Researcher: The target is pyroglutamyl-peptidase I from Micrococcales.

Target sequence: MSTILLTGFAPFDGAERNPSGDTVAAVASGYDGPHRLIAATLPVSFAGAAAHLHALVAEHGPDAVVATGLAGGSDRVAVERVGVNLMDARIPDNDGAQPIDVPSEPGGPAARFATLPVKRIVSVLEEEGIPARASLSAGSYVCNHVLYTALGASRPHVPTGFVHLP

Starting minibinder: RRRRRSRVSLNLFRVRDDDGRWKYVFVFTVTHPSGRRPVVVFTQSDGAPGPEEYRRRVLLHYRILRRILRVLLGDDDDDVD

The predicted pose of the binder on its target:
């Protein structure tokens, strides 16, 4: 029995709903397998998302972490390969913070590679007719900050990554 | 092939709330072979754009996440439309 942490986001930028949050809730509620799925909806907040993510990892000790977020306007799944140590927000987050060229973790490494089986996930999705790609940039907004933070918070050998949903 | 297939539906209704305003209600249902039938409900106001597109997007995202879980867990169970 494995414990999997799945995260999505709360509504953002005037939207009433965020499909990533609704979807992780539906997946966890609908799951009938032998494993434990923990679904959480993260706030669209640099500080809030990071704090919540640390708390979830500490409480549940997951064997894998799959964070997700909506990539508005995208036509395919982006399975992120790297989180970068940067917050550079084009608009304020939902708490009004707008960091500009601030590291996600002062003194931390410049980048952290995702430990999900990125190429395998892309291959399986494309075999099912779902357009997907491996991505080298999750941006510099809350999604990237979540990815970088999750990679730092996860124990070694825990598959961890971020999937941008179209 | 054996059956551990669940059936997934996401139904969209337009309803009138207690304030007399219209809203969209999304009812996500998974029906398992065991007979267990979990339901997740979420809503949007009537003025929200594109409720049918939102419905399709959530269904697509559900399939994506189920495939990712299959990769991570080695689970052979099928999800069906």
């Amino acid at each position: 029995m494995s414990t999997i942490l799945l995260t999505g986001f709360a509504p953002f930028d005037g939207a009433e709903r965020n499909p990533s949050g609704d979807t992780v809730a539906a997946v966890a509620s609908g799951y009938d397998g032998p494993h434990r799925l923990i679904a959480a909806t993260l706030p669209v907040s640099f500080a809030g998302a990071a704090a919540h993510l640390h708390a979830l990892v500490a409480e549940h000790g997951p064997d894998a972490v799959v964070a997700t977020g909506l990539a508005g306007g995208s036509d395919r799944v982006a399975v992120e390969r790297v989180g970068v140590n940067l917050m550079d927000a084009r608009i304020p987050d939902n708490d009004g913070a707008q960091p500009i060229d601030v590291p996600s973790e002062p003194g931390g490494p410049a980048a952290r590679f995702a430990t999900l089986p990125v190429k395998r996930i892309v291959s399986v999705l494309e075999e099912e007719g779902i357009p997907a790609r491996a991505s080298l940039s999750a941006g510099s907004y809350v999604c990237n900050h979540v990815l970088y933070t999750a990679l730092g918070a996860s124990r070694p050998h825990v598959p961890t990554g971020f999937v941008h949903l179209p | 092939r054996r059956r551990r297939r669940s059936r997934v539906s996401l139904n969209l209704f337009r309803v009138r709330d207690d304030d007399g305003r219209w809203k969209y209600v999304f009812v996500f249902t998974v029906t398992h072979p065991s007979g267990r039938r979990p339901v997740v409900v979420f809503t949007q106001s009537d003025g929200a754009p594109g409720p049918e597109e939102y419905r399709r997007r959530v269904l697509l995202h559900y399939r994506i996440l189920r495939r990712i879980l299959r990769v991570l867990l080695g689970d052979d169970d099928d999800d069906v439309d």

Modeller: Every structure here, and every gain, loss or tie, is computed rather than measured.

Researcher: What do I64H in the binder's helix and D75E in the following loop do?

Modeller: Predicted affinity rises, and both mutations enter the working design. His64 keeps the target's Val77 and Ile130 but lets go of Leu125 and Leu165. Where Asp75 only grazed the target's Tyr31, the longer Glu75 packs against it and forms a hydrogen bond. That bond may help, though either mutation could be responsible.

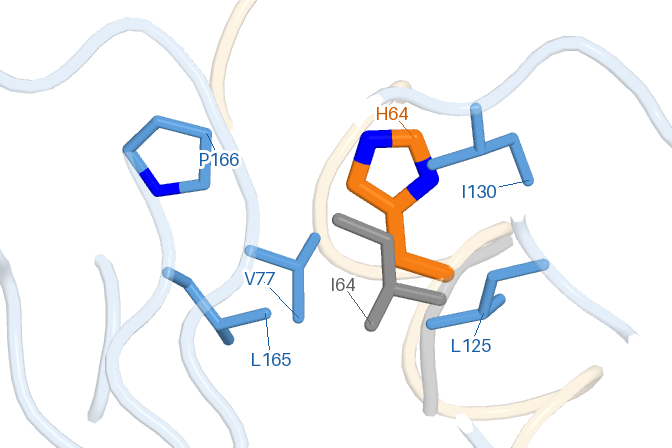
I64H near target Val77, Leu125, Ile130 and Leu165, with the old side chain gray, the new one orange and target residues blue. Each close-up shows one of several predicted models, with close polar atoms joined by dashes; some don't hold up in repeat predictions, and the text doesn't count them.

Researcher: What about F42M in a strand, with L73Y in the helix?

Modeller: The pair scores far below the working design. Phe42 lay against the target's Arg17 and Asp22, and Leu73 against its Ile4 and His35. The variant has no reliable placement, so neither loss of the flat ring nor crowding by tyrosine can be singled out.

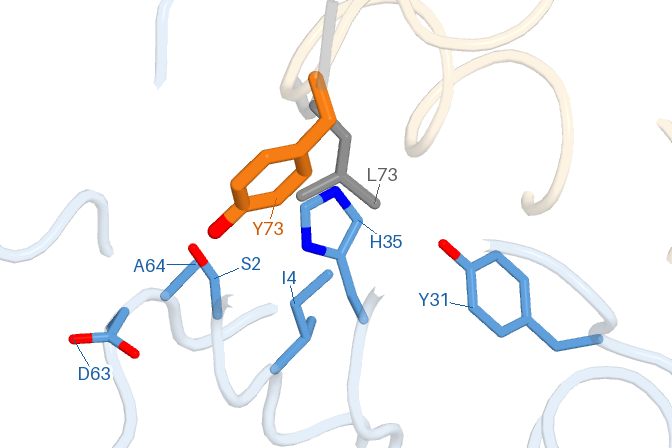
L73Y near target Ile4, Tyr31 and His35.

Researcher: And Y54F with L72M, both in the helix?

Modeller: The modelled interaction gets weaker. Phe54 still packs on the target's Arg17 and Pro19, but without a hydroxyl it loses the hydrogen bonds to Asp22 and the Asn18 backbone. Met72 keeps the target's Leu116 and trades Pro117 and Pro159 for Val66. The lost bonds are a plausible cause, though the mutations come together.

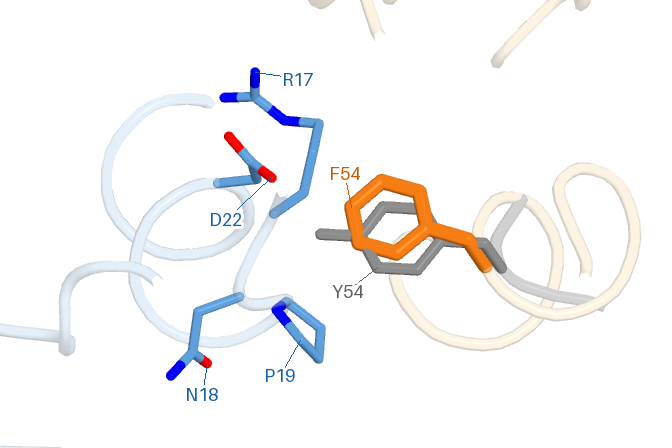
Y54F near target Arg17, Asn18, Pro19 and Asp22.

Researcher: How does Y62L, further along the helix, fare?

Modeller: It is a much poorer predicted binder. Tyr62 covered Ala26 and Val27 on a target helix, and with leucine the complex cannot be modelled with confidence. A branched side chain may be a poor substitute for that broad ring.

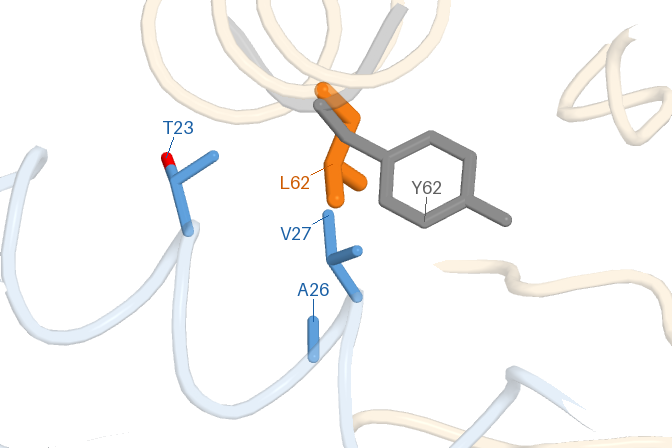
Y62L near target Thr23, Ala26 and Val27.

Researcher: And Y62F at the same position?

Modeller: Predicted affinity falls, though less than with leucine. Phe62 retains the same partners, while the binder's Arg66 loses the target's Val27. The ring seems to do much of the work. The hydroxyl apparently matters too, but no hydrogen bond to the target explains why.

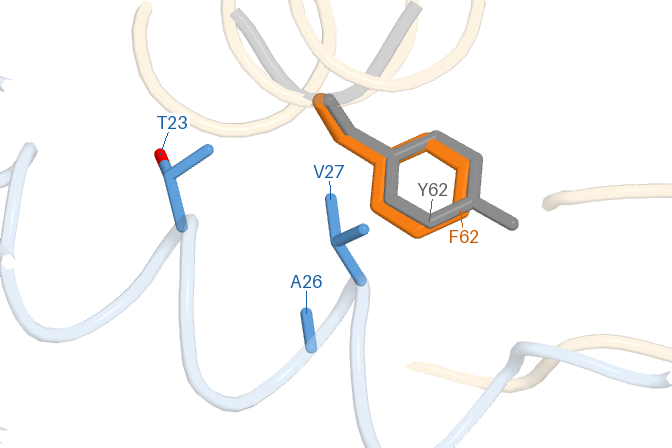
Y62F near target Thr23, Ala26 and Val27.

Researcher: What happens with R4K, near the binder's N-terminus?

Modeller: It scores about level. Neither side chain holds a lasting contact with the target, and the positive charge is conserved. The working design keeps Arg4.

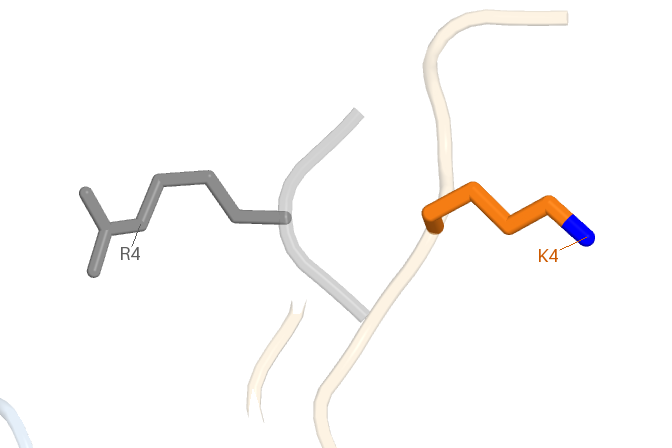
R4K, with the old binder overlaid on the new pose and no target residue close enough to draw.

Researcher: Suppose Y54F comes with L73V?

Modeller: That is expected to hurt badly. No dependable pose emerges. The hydroxyl of Tyr54 is gone, and the shorter valine may not reach the target's Ile4 and His35 as leucine did, but their effects cannot be separated.

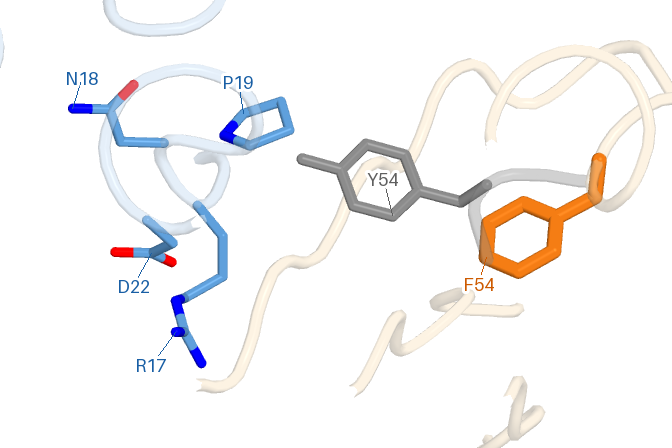
Y54F near target Arg17, Asn18, Pro19 and Asp22.

Researcher: What do V39R and S45N do within one strand?

Modeller: Predicted affinity holds steady, so neither is kept. Arg39, like valine, only brushes the target's Ser29. Asn45 preserves serine's backbone and side-chain hydrogen bonds with the target's Glu16 and adds some packing, so either small polar residue seems suitable.

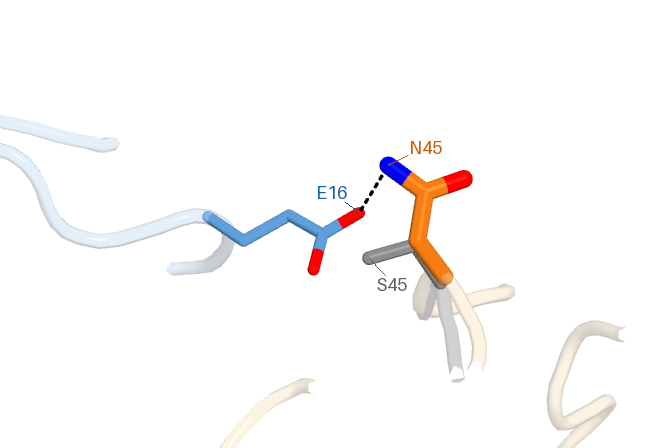
S45N beside target Glu16.

Researcher: And Y54V on its own?

Modeller: The modelled interaction gets far weaker, leaving no trustworthy pose. Valine has neither the ring that rested on the target's Arg17 and Pro19 nor the hydroxyl that reached Asn18 and Asp22. This step isolates position 54 and suggests it is an anchor.

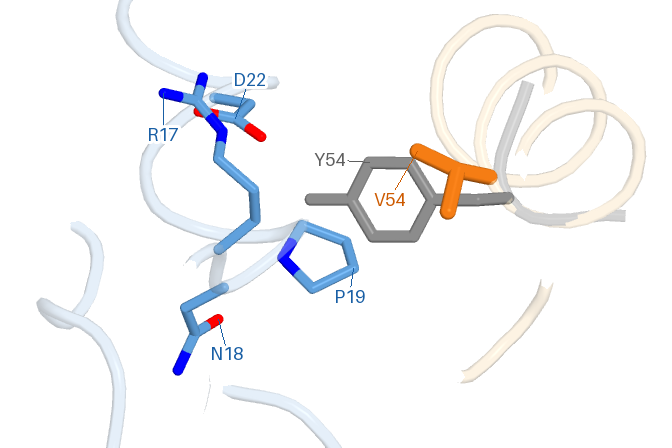
Y54V near target Arg17, Asn18, Pro19 and Asp22.

Researcher: How about the strand mutation Q44R together with Y54F?

Modeller: Predicted affinity drops sharply. Arg44 packs on the target's Arg17 as glutamine did, bringing like charges together, and Phe54 again lacks tyrosine's hydrogen bonds. The binder's Thr43 also loses its backbone bond to Arg17, while Val58 and His61 leave the target's Pro19. The two mutations may jointly loosen this region.

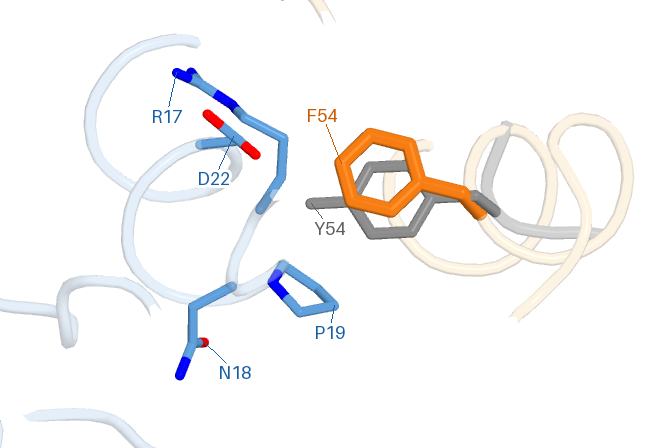
Y54F near target Arg17, Asn18, Pro19 and Asp22.

Researcher: What does H61K do in the middle of the helix?

Modeller: It scores far below the working design. Yet lysine keeps histidine's packing on the target's Pro19, Thr23 and Leu165 and its bond to the Pro166 backbone. It also reaches the target's Leu70, while the binder's Arg57 loses Leu70 and Pro19. These shifts hardly explain so large a drop; perhaps this largely nonpolar site suits a compact ring better than a flexible, charged chain.

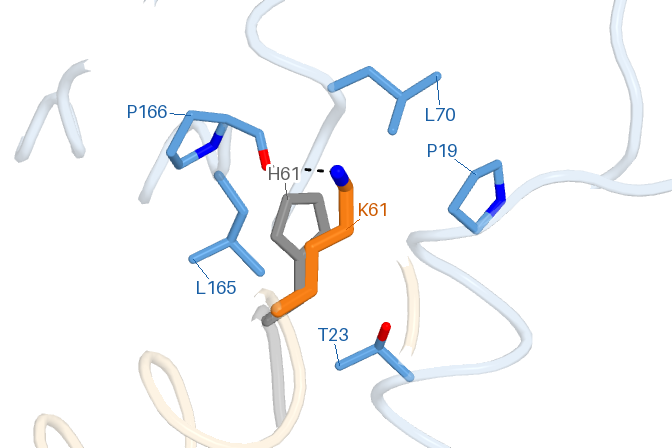
H61K near target Pro19, Thr23, Leu70, Leu165 and Pro166.

Researcher: And V39M, back in the strand?

Modeller: The modelled interaction is essentially unchanged, and Val39 stays. Methionine, like valine and arginine, scarcely meets the target's Ser29, so this position appears to contribute little.

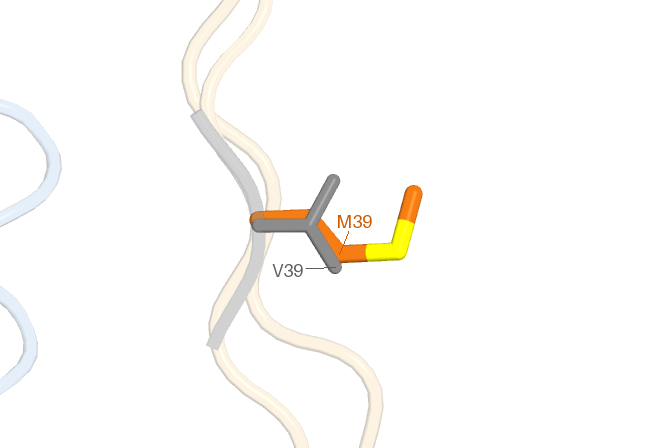
V39M, with no target residue close enough to draw.

Researcher: What if S45N accompanies L65T in the helix?

Modeller: The result is a poorer predicted binder. Asn45 again holds the target's Glu16. Thr65 keeps the target's Val27 and gains Leu6, but gives up Thr23, Val24 and Thr68, and the binder's Leu69 loses Leu6. Since S45N was tolerated alongside V39R, the likelier cause is small, polar threonine replacing leucine's hydrophobic bulk.

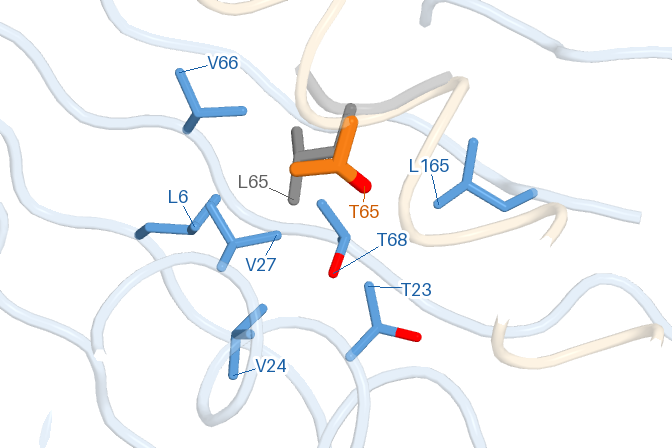
L65T near target Leu6, Thr23, Val24, Val27 and Thr68.

Researcher: How does the helix take V58Y?

Modeller: It is expected to hurt greatly. Val58 sat against the target's Pro19, and the tyrosine variant finds no convincing binding arrangement. There is probably too little room for a large ring.

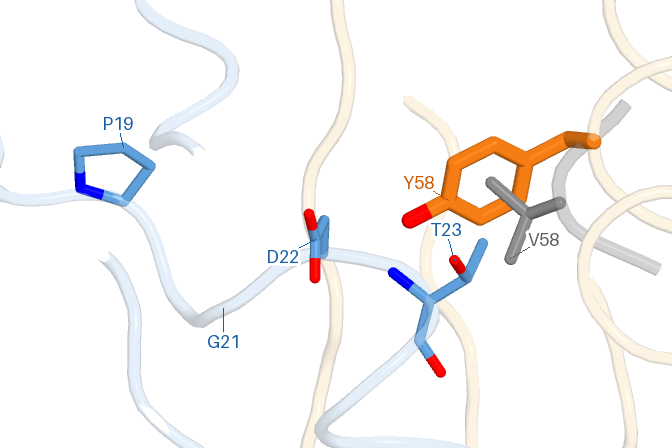
V58Y near target Pro19, Gly21, Asp22 and Thr23.

Researcher: And D76S in the C-terminal loop?

Modeller: Predicted affinity barely moves, so Asp76 remains. Neither residue engages the target consistently, which may be why this charge is dispensable.

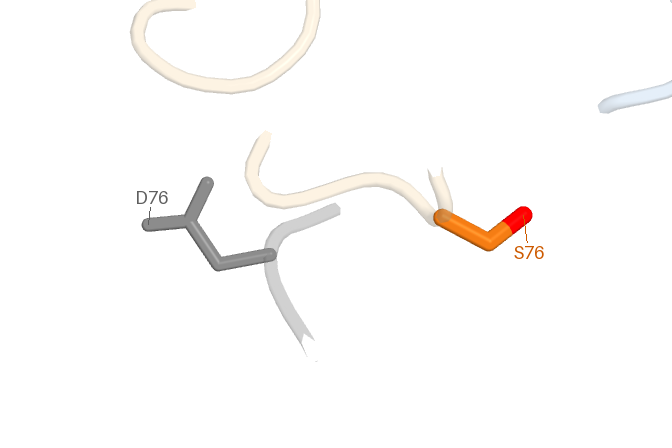
D76S, with the old binder overlaid on the new pose and no target residue close enough to draw.

Researcher: What about R36H in a loop, paired with Q44R?

Modeller: Together they score below the working design. Arg36 formed a salt bridge with the target's Asp32, which the shorter, mostly neutral histidine hardly reaches. Arg44 adds packing on the target's Glu16 beside Arg17, but the binder's Tyr54 loses its bond to the Asn18 backbone. Either mutation could account for the decline.

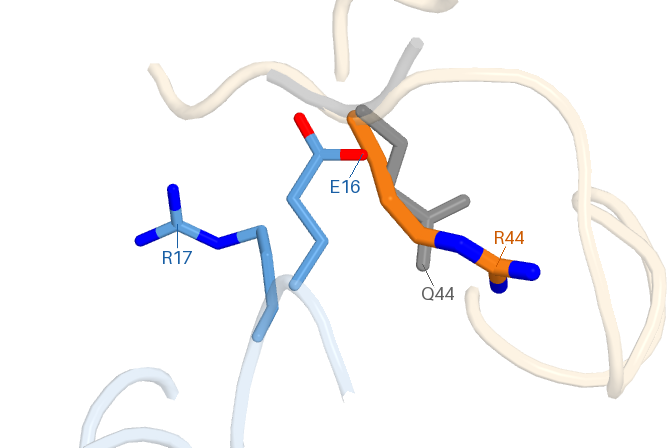
Q44R near target Glu16 and Arg17.

Researcher: What does V40Y do in the strand?

Modeller: The modelled interaction gets stronger, and the mutation joins the working design. Val40 only skimmed the target's Ala25, Ala26 and Ser29. Tyr40 packs on both alanines and Asp22, and hydrogen-bonds to Asp22. It appears to fill unused space while supplying a donor for the carboxylate, although the binder's Glu75 loses its packing on the target's Tyr31.

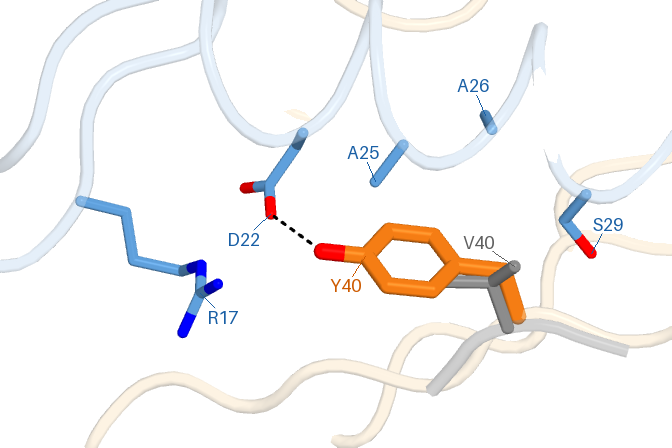
V40Y near target Asp22, Ala25, Ala26 and Ser29.

Researcher: Which design comes out best overall?

Modeller: The one carrying V40Y, I64H and D75E. It is a better predicted binder than the start, with a confidently modelled interface.

Final sequence: RRRRRSRVSLNLFRVRDDDGRWKYVFVFTVTHPSGRRPVYVFTQSDGAPGPEEYRRRVLLHYRHLRRILRVLLGEDDDDVD

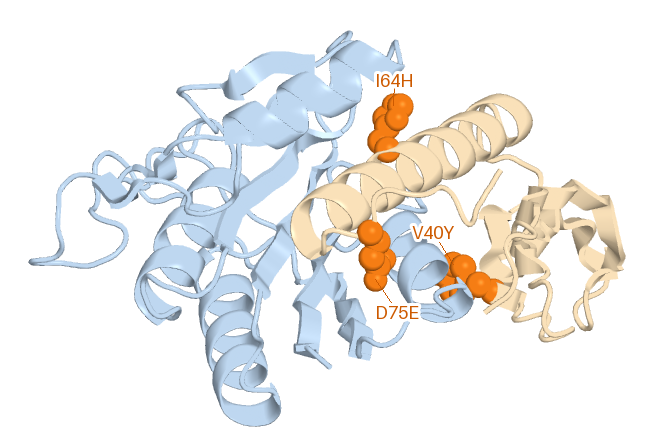
The final complex, with the target pale blue, the binder pale orange and side chains that differ from the start as orange spheres.

Researcher: So what does this target want from a binder?

Modeller: The predictions favor tyrosines at binder positions 40 and 54, both packing with their rings and hydrogen-bonding to the target's Asp22. Along the binder's helix, they favor a small residue at 58 against the target's Pro19, histidine at 61, tyrosine at 62 over the target's Ala26 and Val27, and hydrophobic bulk at 65.

Less certainly, since the evidence comes from paired mutations, they favor Phe42, His64, Leu72, Leu73 and Glu75 in the binder, plus Arg36 opposite the target's Asp32 and a small polar residue at 45 beside its Glu16. Binder positions 4, 39 and 76 tolerate the substitutions tried. The predictions argue against replacing Tyr54 or Tyr62, a large ring at 58, lysine at 61 and probably arginine at 44.